Side-chain requirements of a minibinder against ribosomal protein S5

The starting design was a 74-residue minibinder that lay with its second strand paired against a strand of the target, ribosomal protein S5 from Karenia mikimotoi. All structures and changes in binding described here came from prediction, not experiment.

Target sequence: MKRERQHESEKPWRWALLANDQVTRVTKGGKQKSLRLTVAVGDQHGKIGVAVGSGNSFATARRNAIRRARRNVVKFPLLTRSRSIKHEVEGNFGAAKILLRPRPPGTGIKAGKVSHAILRLAGIENVMAKQLGSVSRINNARAVLFALSQTRSTKSKRTIKQRQARKAQATRRQDPLKT

Starting design: DITITPDVDENGKLNFIIEADEDVEIDDVKQGKNYAIVKLKDGSYIVADKNGNMMTIDPDDKEAPKLEKILKSQ

Here is the predicted structure of the unmutated complex.
Amino acid sequence: MKRERQHESEKPWRWALLANDQVTRVTKGGKQKSLRLTVAVGDQHGKIGVAVGSGNSFATARRNAIRRARRNVVKFPLLTRSRSIKHEVEGNFGAAKILLRPRPPGTGIKAGKVSHAILRLAGIENVMAKQLGSVSRINNARAVLFALSQTRSTKSKRTIKQRQARKAQATRRQDPLKT
Amino acid sequence: DITITPDVDENGKLNFIIEADEDVEIDDVKQGKNYAIVKLKDGSYIVADKNGNMMTIDPDDKEAPKLEKILKSQ
């Protein structure tokens, strides 16, 4: 009997190529070419990752980028009926700032094309994304991920208050005899 | 399936965002000034223009040698 793997979700992961940069370096031994790919991966059910990978061929660079993106996956609570997020959130990465607003079913994704691809891979179908800062593709991609991760951390106003109160009580050591 | 979307980056350069299932094997991608060519493992090609129009070229199509030449021109 073969041991079952942790492939409970039989859903195919999808990926997106967000940037394809060719780097040519001139050395005394000649020209050296490499590819640098920025990719996103998602299971369309609330898991989304972004990474950069490099290689001397497209296939190698893609494999490296996807592997790194799969290792850096963020999970967030995707609402199953609306295919959206529960509440408005904002994500920052570097100078990039993205505001995400939930929208009702049938609205679609209203976003710049990088954000649009990432949100589709995450399984979101109804959302507005507003770019409020830098136009950097990778930084905006990461800002979207950080925005989504804040929904996963139960970012209701009430929950945020409870977390702040717990931090003030310094509850990291759940053993008061050892503090 | 494969989706190819034209997009202008922060430097004003035209890029193409490619979306597909992870198990779709892509052998190569070439992006020119106004086009993208995606070569699949089965030998077929997908060509996209700057307006987002796409065309699939079978491996035995008369145009396939021209596309292969473009992919190898780098």

The binder's Ile18, Ala20 and Glu22 made backbone hydrogen bonds with the target's Leu17, Trp15 and Trp13, respectively. Its first strand rested on the target's Lys113, its Ile26 and Val29 lay against the target's Phe58, and several of its acidic side chains paired with target arginines. Each round altered the incumbent, the best design up to that point.

The first round tried Glu22 to Pro and Ile26 to Phe, both in a loop, and predicted binding dropped sharply. No reliable bound arrangement emerged, so the new contacts could not be read. Proline lacks a backbone NH and may have disrupted pairing with the target's Trp13, while phenylalanine may have been too bulky beside its Trp15 and Phe58.

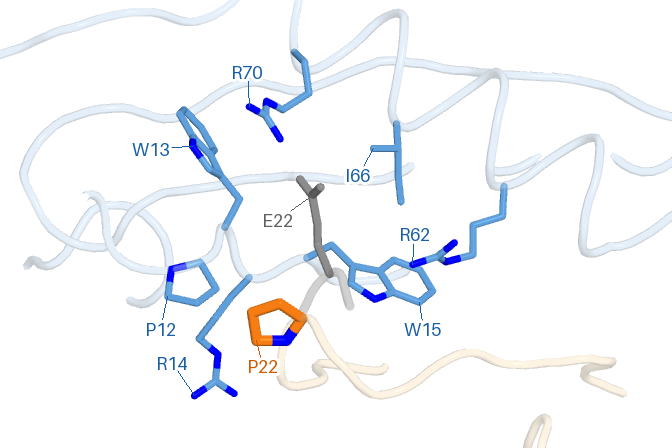
Glu22 to Pro near the target's Trp13, Arg62 and Arg70, with the old side chain gray, the new one orange and target residues blue. Each close-up shows one of several predicted models, with close polar atoms joined by dashes; the discussion ignores those that don't recur across predictions.

Relative to the incumbent, Asp7 to Ser with Asp9 to Glu, on the first strand, made a poorer predicted binder. Ser7 still touched the target's Lys113 but gave up the salt bridge to its Arg137, which Glu9 took over. The binder's Pro6 also lost its backbone hydrogen bond to Lys113. Moving the charge along the strand apparently did not replace the original arrangement.

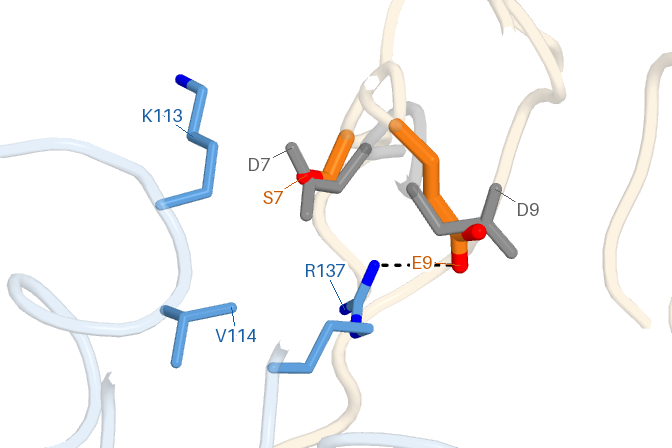
Asp7 to Ser and Asp9 to Glu with the target's Lys113, Val114 and Arg137.

In terms of predicted binding, Asp9 to Asn with Val29 to Ile was a step backward. Position 9 still only grazed the target's Arg137, and position 29, on the third strand, still met its Phe58. The Pro6 hydrogen bond again disappeared, but the local contacts offered little explanation.

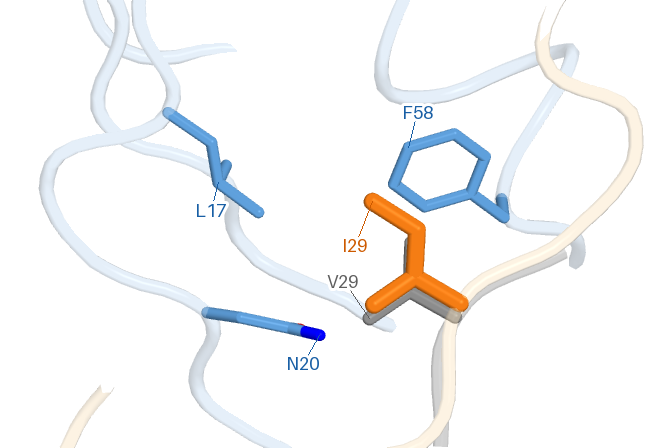
Val29 to Ile near the target's Leu17, Asn20 and Phe58.

With Val8 to Lys and Glu22 to Ile, modelled binding held steady. Position 8, on the first strand, had no lasting target contact in either form. Ile22 kept the backbone hydrogen bonds and traded the salt bridge with the target's Arg70 for packing against its Arg14, suggesting that this bridge was replaceable. Neither substitution was retained.

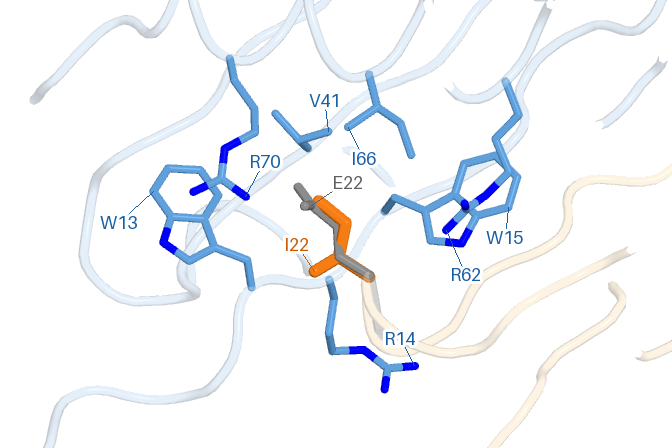
Glu22 to Ile among the target's Trp13, Arg14, Ile66 and Arg70.

Asp21 to Tyr with Glu22 to Asp was predicted to bind less well than the incumbent. Tyr21, on the second strand, packed against the target's Pro12 and Arg14 in place of a salt bridge to Arg14. The shorter Asp22 added a bridge to the target's Arg62 but no longer reached its Ile66. Either loss could have outweighed the gains, which included a bridge from the binder's Glu19 to Arg14.

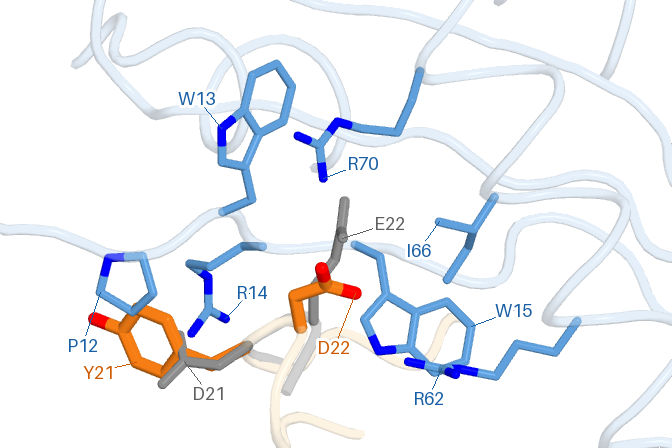
Asp21 to Tyr and Glu22 to Asp with the target's Pro12, Arg14, Arg62 and Ile66.

Ala20 to Gly with Glu22 to Ile was a predicted improvement in binding, and the pair became the incumbent. Gly20 preserved the strand pairing with the target's Trp15, while Ile22 now reached its Val41 as well as Trp13, Arg14 and Ile66. Since Ile22 had brought no gain alongside Lys8, removing the methyl group at position 20 may have let it settle deeper into this largely nonpolar patch.

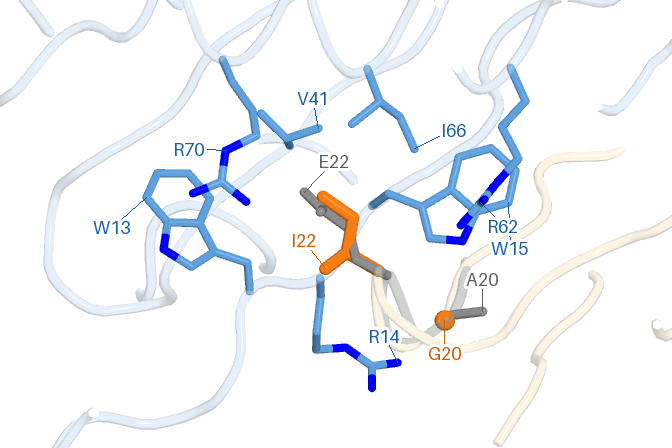
Ala20 to Gly and Glu22 to Ile with the target's Trp13, Trp15, Val41 and Ile66.

The next round tried Pro6 to Leu and Glu19 to Leu, and computed binding fell. Position 6, on the first strand, made only glancing contact with the target's Lys113 before and after. Leu19, on the second strand, kept contact with the target's Ala16 and Ala117 and added Leu121, but the extra packing probably did not repay the lost salt bridge to its Arg120.

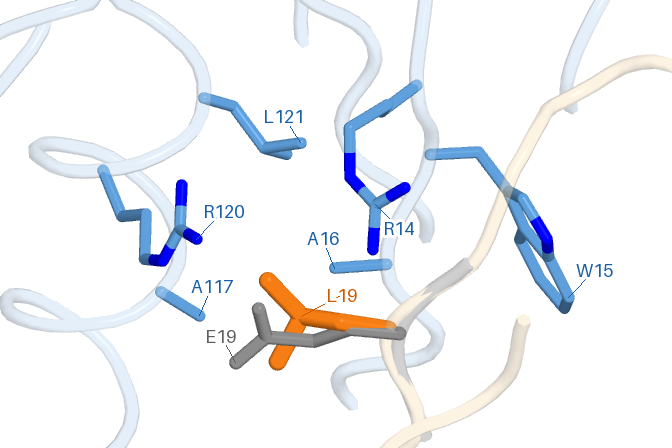
Glu19 to Leu beside the target's Ala16, Ala117, Arg120 and Leu121.

Against the incumbent, Glu19 to Gln with Ile26 to Asp made a much poorer predicted binder. Gln19 kept the packing but, being neutral, lost the bridge to the target's Arg120. Asp26 left the target's Trp15 and Phe58 for salt bridges with its Arg62 and Arg63. Such exposed ion pairs were plausibly a poor exchange for covering aromatic surface.

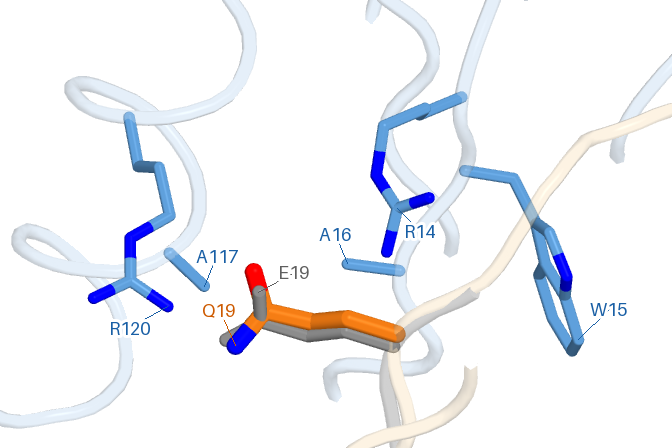
Glu19 to Gln beside the target's Ala16, Ala117 and Arg120.

For modelled binding, Ile18 to Phe with Asp21 to Met was a setback. Phe18, on the second strand, bonded to and packed against the target's Leu17 as isoleucine had. Met21 touched the target's Pro12 but had no bridge to its Arg14, a loss shared with Tyr21 that pointed to the value of an acid here.

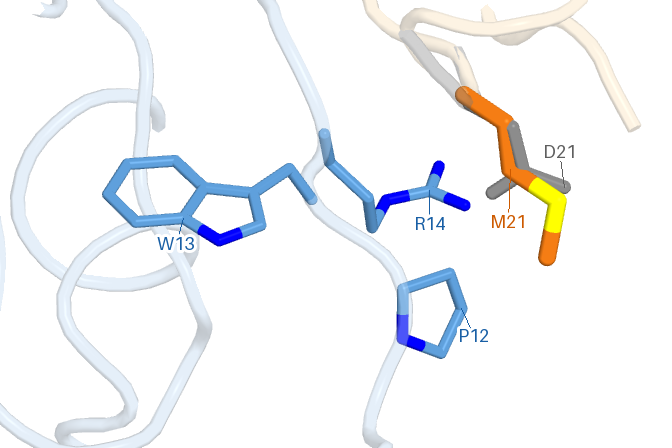
Asp21 to Met near the target's Pro12, Trp13 and Arg14.

Val24 to Thr and Ile26 to Val, both in the loop, left predicted binding about level and were not adopted. Thr24, similar in shape to valine, kept the backbone hydrogen bond to the target's Arg62. Val26 fell short of the target's Trp15 but stayed on Phe58, which appeared to suffice.

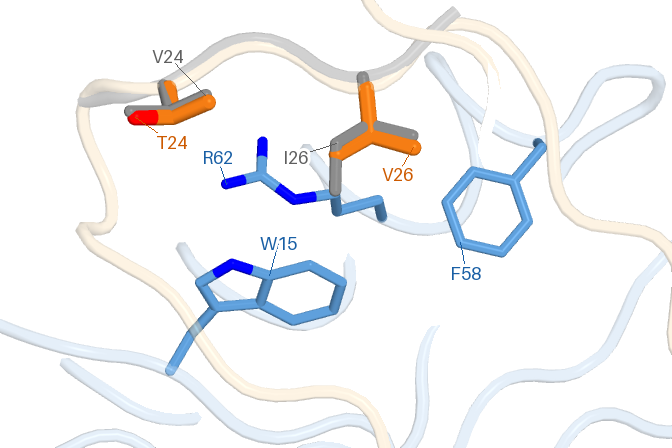
Val24 to Thr and Ile26 to Val with the target's Trp15, Phe58 and Arg62.

Thr5 to Ala with Val24 to Tyr gave a weaker binder than the incumbent in the model. The smaller Ala5, on the first strand, largely withdrew from the target's Lys113, and Tyr24 lost the backbone bond to its Arg62, perhaps because the ring displaced the loop. The binder's Ile17 also shifted from the target's Val114 to Leu18.

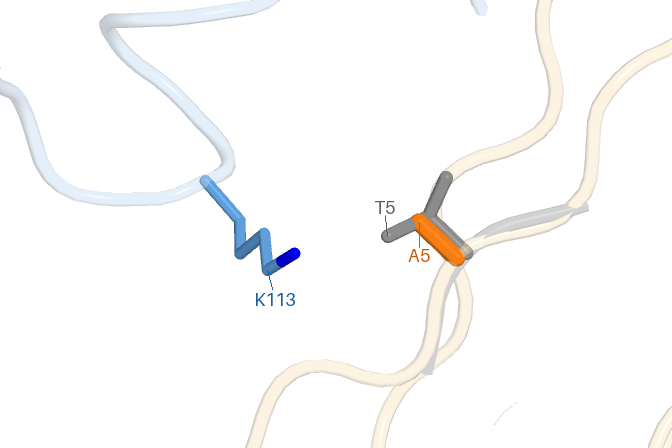
Thr5 to Ala beside the target's Lys113.

In predicted binding, Asn15 to His with Ile18 to Gly, both on the second strand, was a step down. His15 lay against the target's Arg137 as asparagine had. Gly18 kept the backbone bond to the target's Leu17 but had no side chain to pack against it, the likelier cause of the decline.

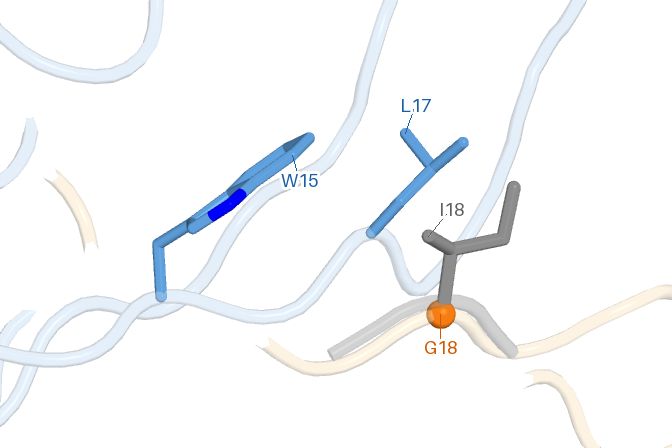
Ile18 to Gly with the target's Trp15 and Leu17.

When Ile22 to Val and Ile26 to Leu were tried, computed binding dropped. Leu26 preserved contact with the target's Trp15 and Phe58. Val22, shorter by a carbon, picked up Trp15 but lost the target's Val41, suggesting that reach into that patch mattered.

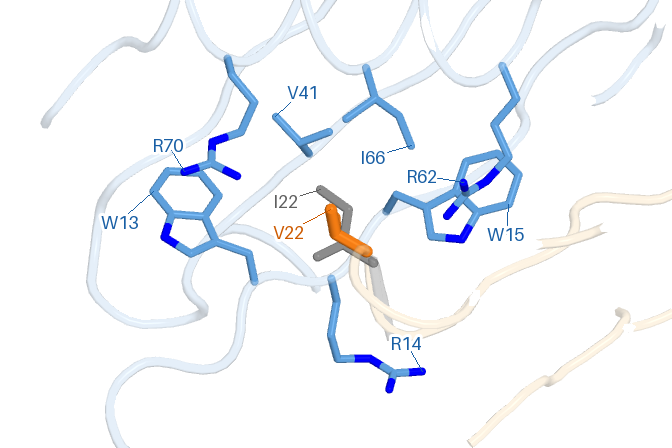
Ile22 to Val among the target's Trp13, Trp15, Val41 and Ile66.

Relative to the incumbent, Ile18 to Val with Asp28 to Pro was predicted to bind far more weakly. Val18 kept its hold on the target's Leu17, and Pro28 packed on its Phe58, which aspartate had only brushed. Further contacts formed elsewhere, so the interface did not explain the loss. Proline may instead have strained the binder's third strand.

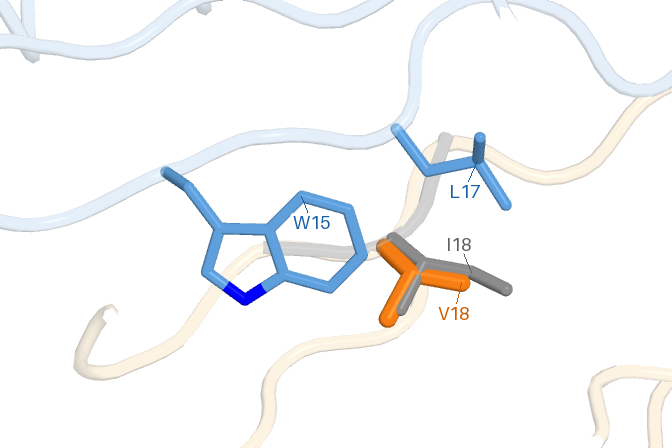
Ile18 to Val with the target's Trp15 and Leu17.

Ile26 to Leu with Val29 to Leu was neither a gain nor a loss in predicted binding, and the incumbent stood. Both leucines remained on the target's Phe58, and Leu26 kept Trp15 while adding Arg62. This apparent tolerance of Leu26 made Val22 the more probable liability in the earlier pairing.

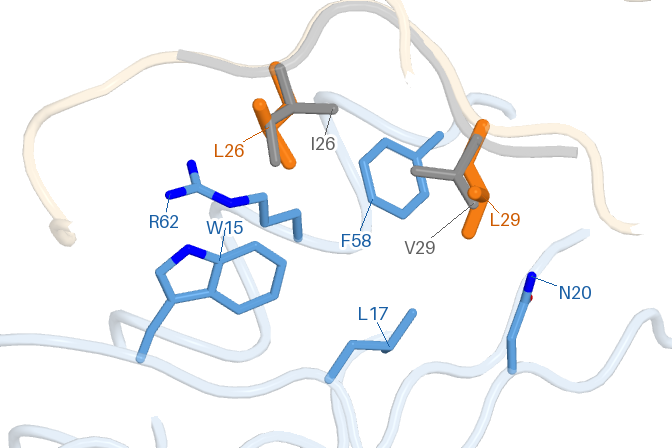
Ile26 to Leu and Val29 to Leu with the target's Trp15, Phe58 and Arg62.

With Asp7 to Glu and Gly20 to Tyr, modelled binding fell steeply. Glu7 kept its charge yet lost the bridge to the target's Arg137, implying that side-chain length mattered. Tyr20 added packing and a hydrogen bond with the target's Trp15, but may have crowded a site where glycine had sat comfortably.

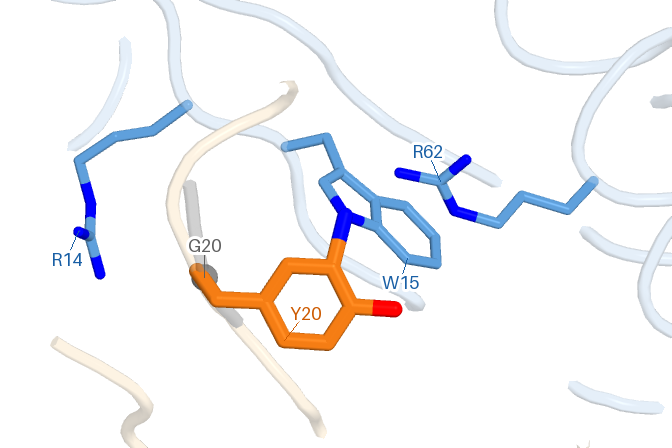
Gly20 to Tyr near the target's Arg14, Trp15 and Arg62.

Glu19 to Gln with Ile26 to Trp produced a far poorer predicted binder than the incumbent. Gln19 again lacked the bridge to the target's Arg120, and the binder's Asp1 lost its bridge to Arg14. Trp26 still met the target's Trp15 and Phe58, though it may have been oversized. Because both large losses involving Gln19 also altered position 26, the effects could not be separated.

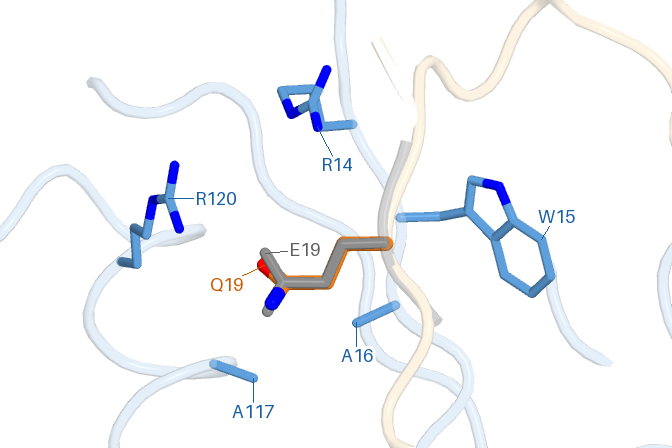
Glu19 to Gln with the target's Arg14, Ala16 and Arg120.

In terms of predicted binding, Asp1 to Ser with Asn15 to Val was an advance, and both were kept. Ser1, at the N-terminus, gave up the bridge to the target's Arg14, and Val15 drew back from its Arg137. Meanwhile the binder's Glu10 gained contact with the target's Ser136 and a hydrogen bond to the Arg137 backbone, and Ile22 reached Trp15. Valine, which favors strands, may have steadied the hairpin carrying Glu10, although neither substitution was tested alone.

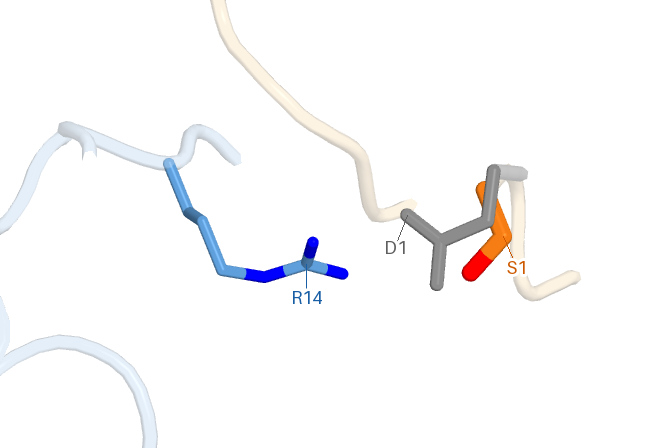
Asp1 to Ser beside the target's Arg14.

This design, carrying Ser1, Val15, Gly20 and Ile22, was the best overall. It was predicted to bind far better than the starting design, with a confidently modelled interface.

Final design: SITITPDVDENGKLVFIIEGDIDVEIDDVKQGKNYAIVKLKDGSYIVADKNGNMMTIDPDDKEAPKLEKILKSQ

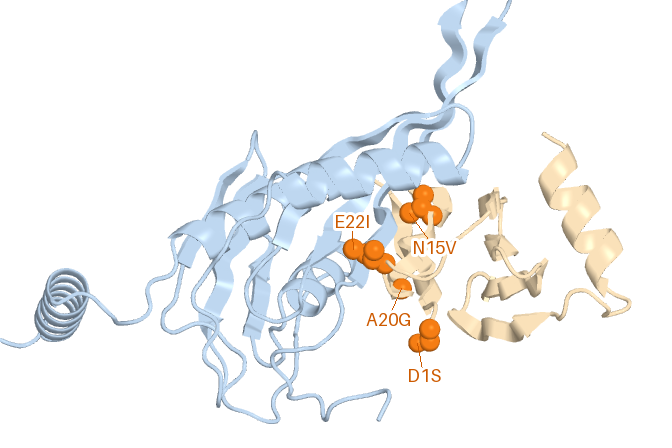
The whole final complex, with the target pale blue, the binder pale orange and side chains that differ from the start as orange spheres.

The predictions favored a binder whose positions 18, 20 and 22 paired by backbone with the target's Leu17, Trp15 and Trp13. The preferred side chains were isoleucine at 18, glycine at 20 and, at 22, an isoleucine long enough to reach the target's Val41. Medium-sized aliphatic residues suited positions 26 and 29 on the target's Phe58, and a compact residue at 24 preserved the bond to its Arg62. At the other end, the binder's Thr5 and Ile17 packed on the target's Lys113, and Glu10, with valine nearby at 15, engaged the loop before Arg137.

Acids were favored at particular places: Asp7 for the target's Arg137, Glu19 for Arg120 and probably Asp21 near Arg14, whereas those at positions 1 and 22 appeared dispensable. Because substitutions came in pairs, individual attributions remained inferences, but the predictions argued against proline at 22 or 28, aromatic bulk at 20, 24 or 26, and an acid at 26.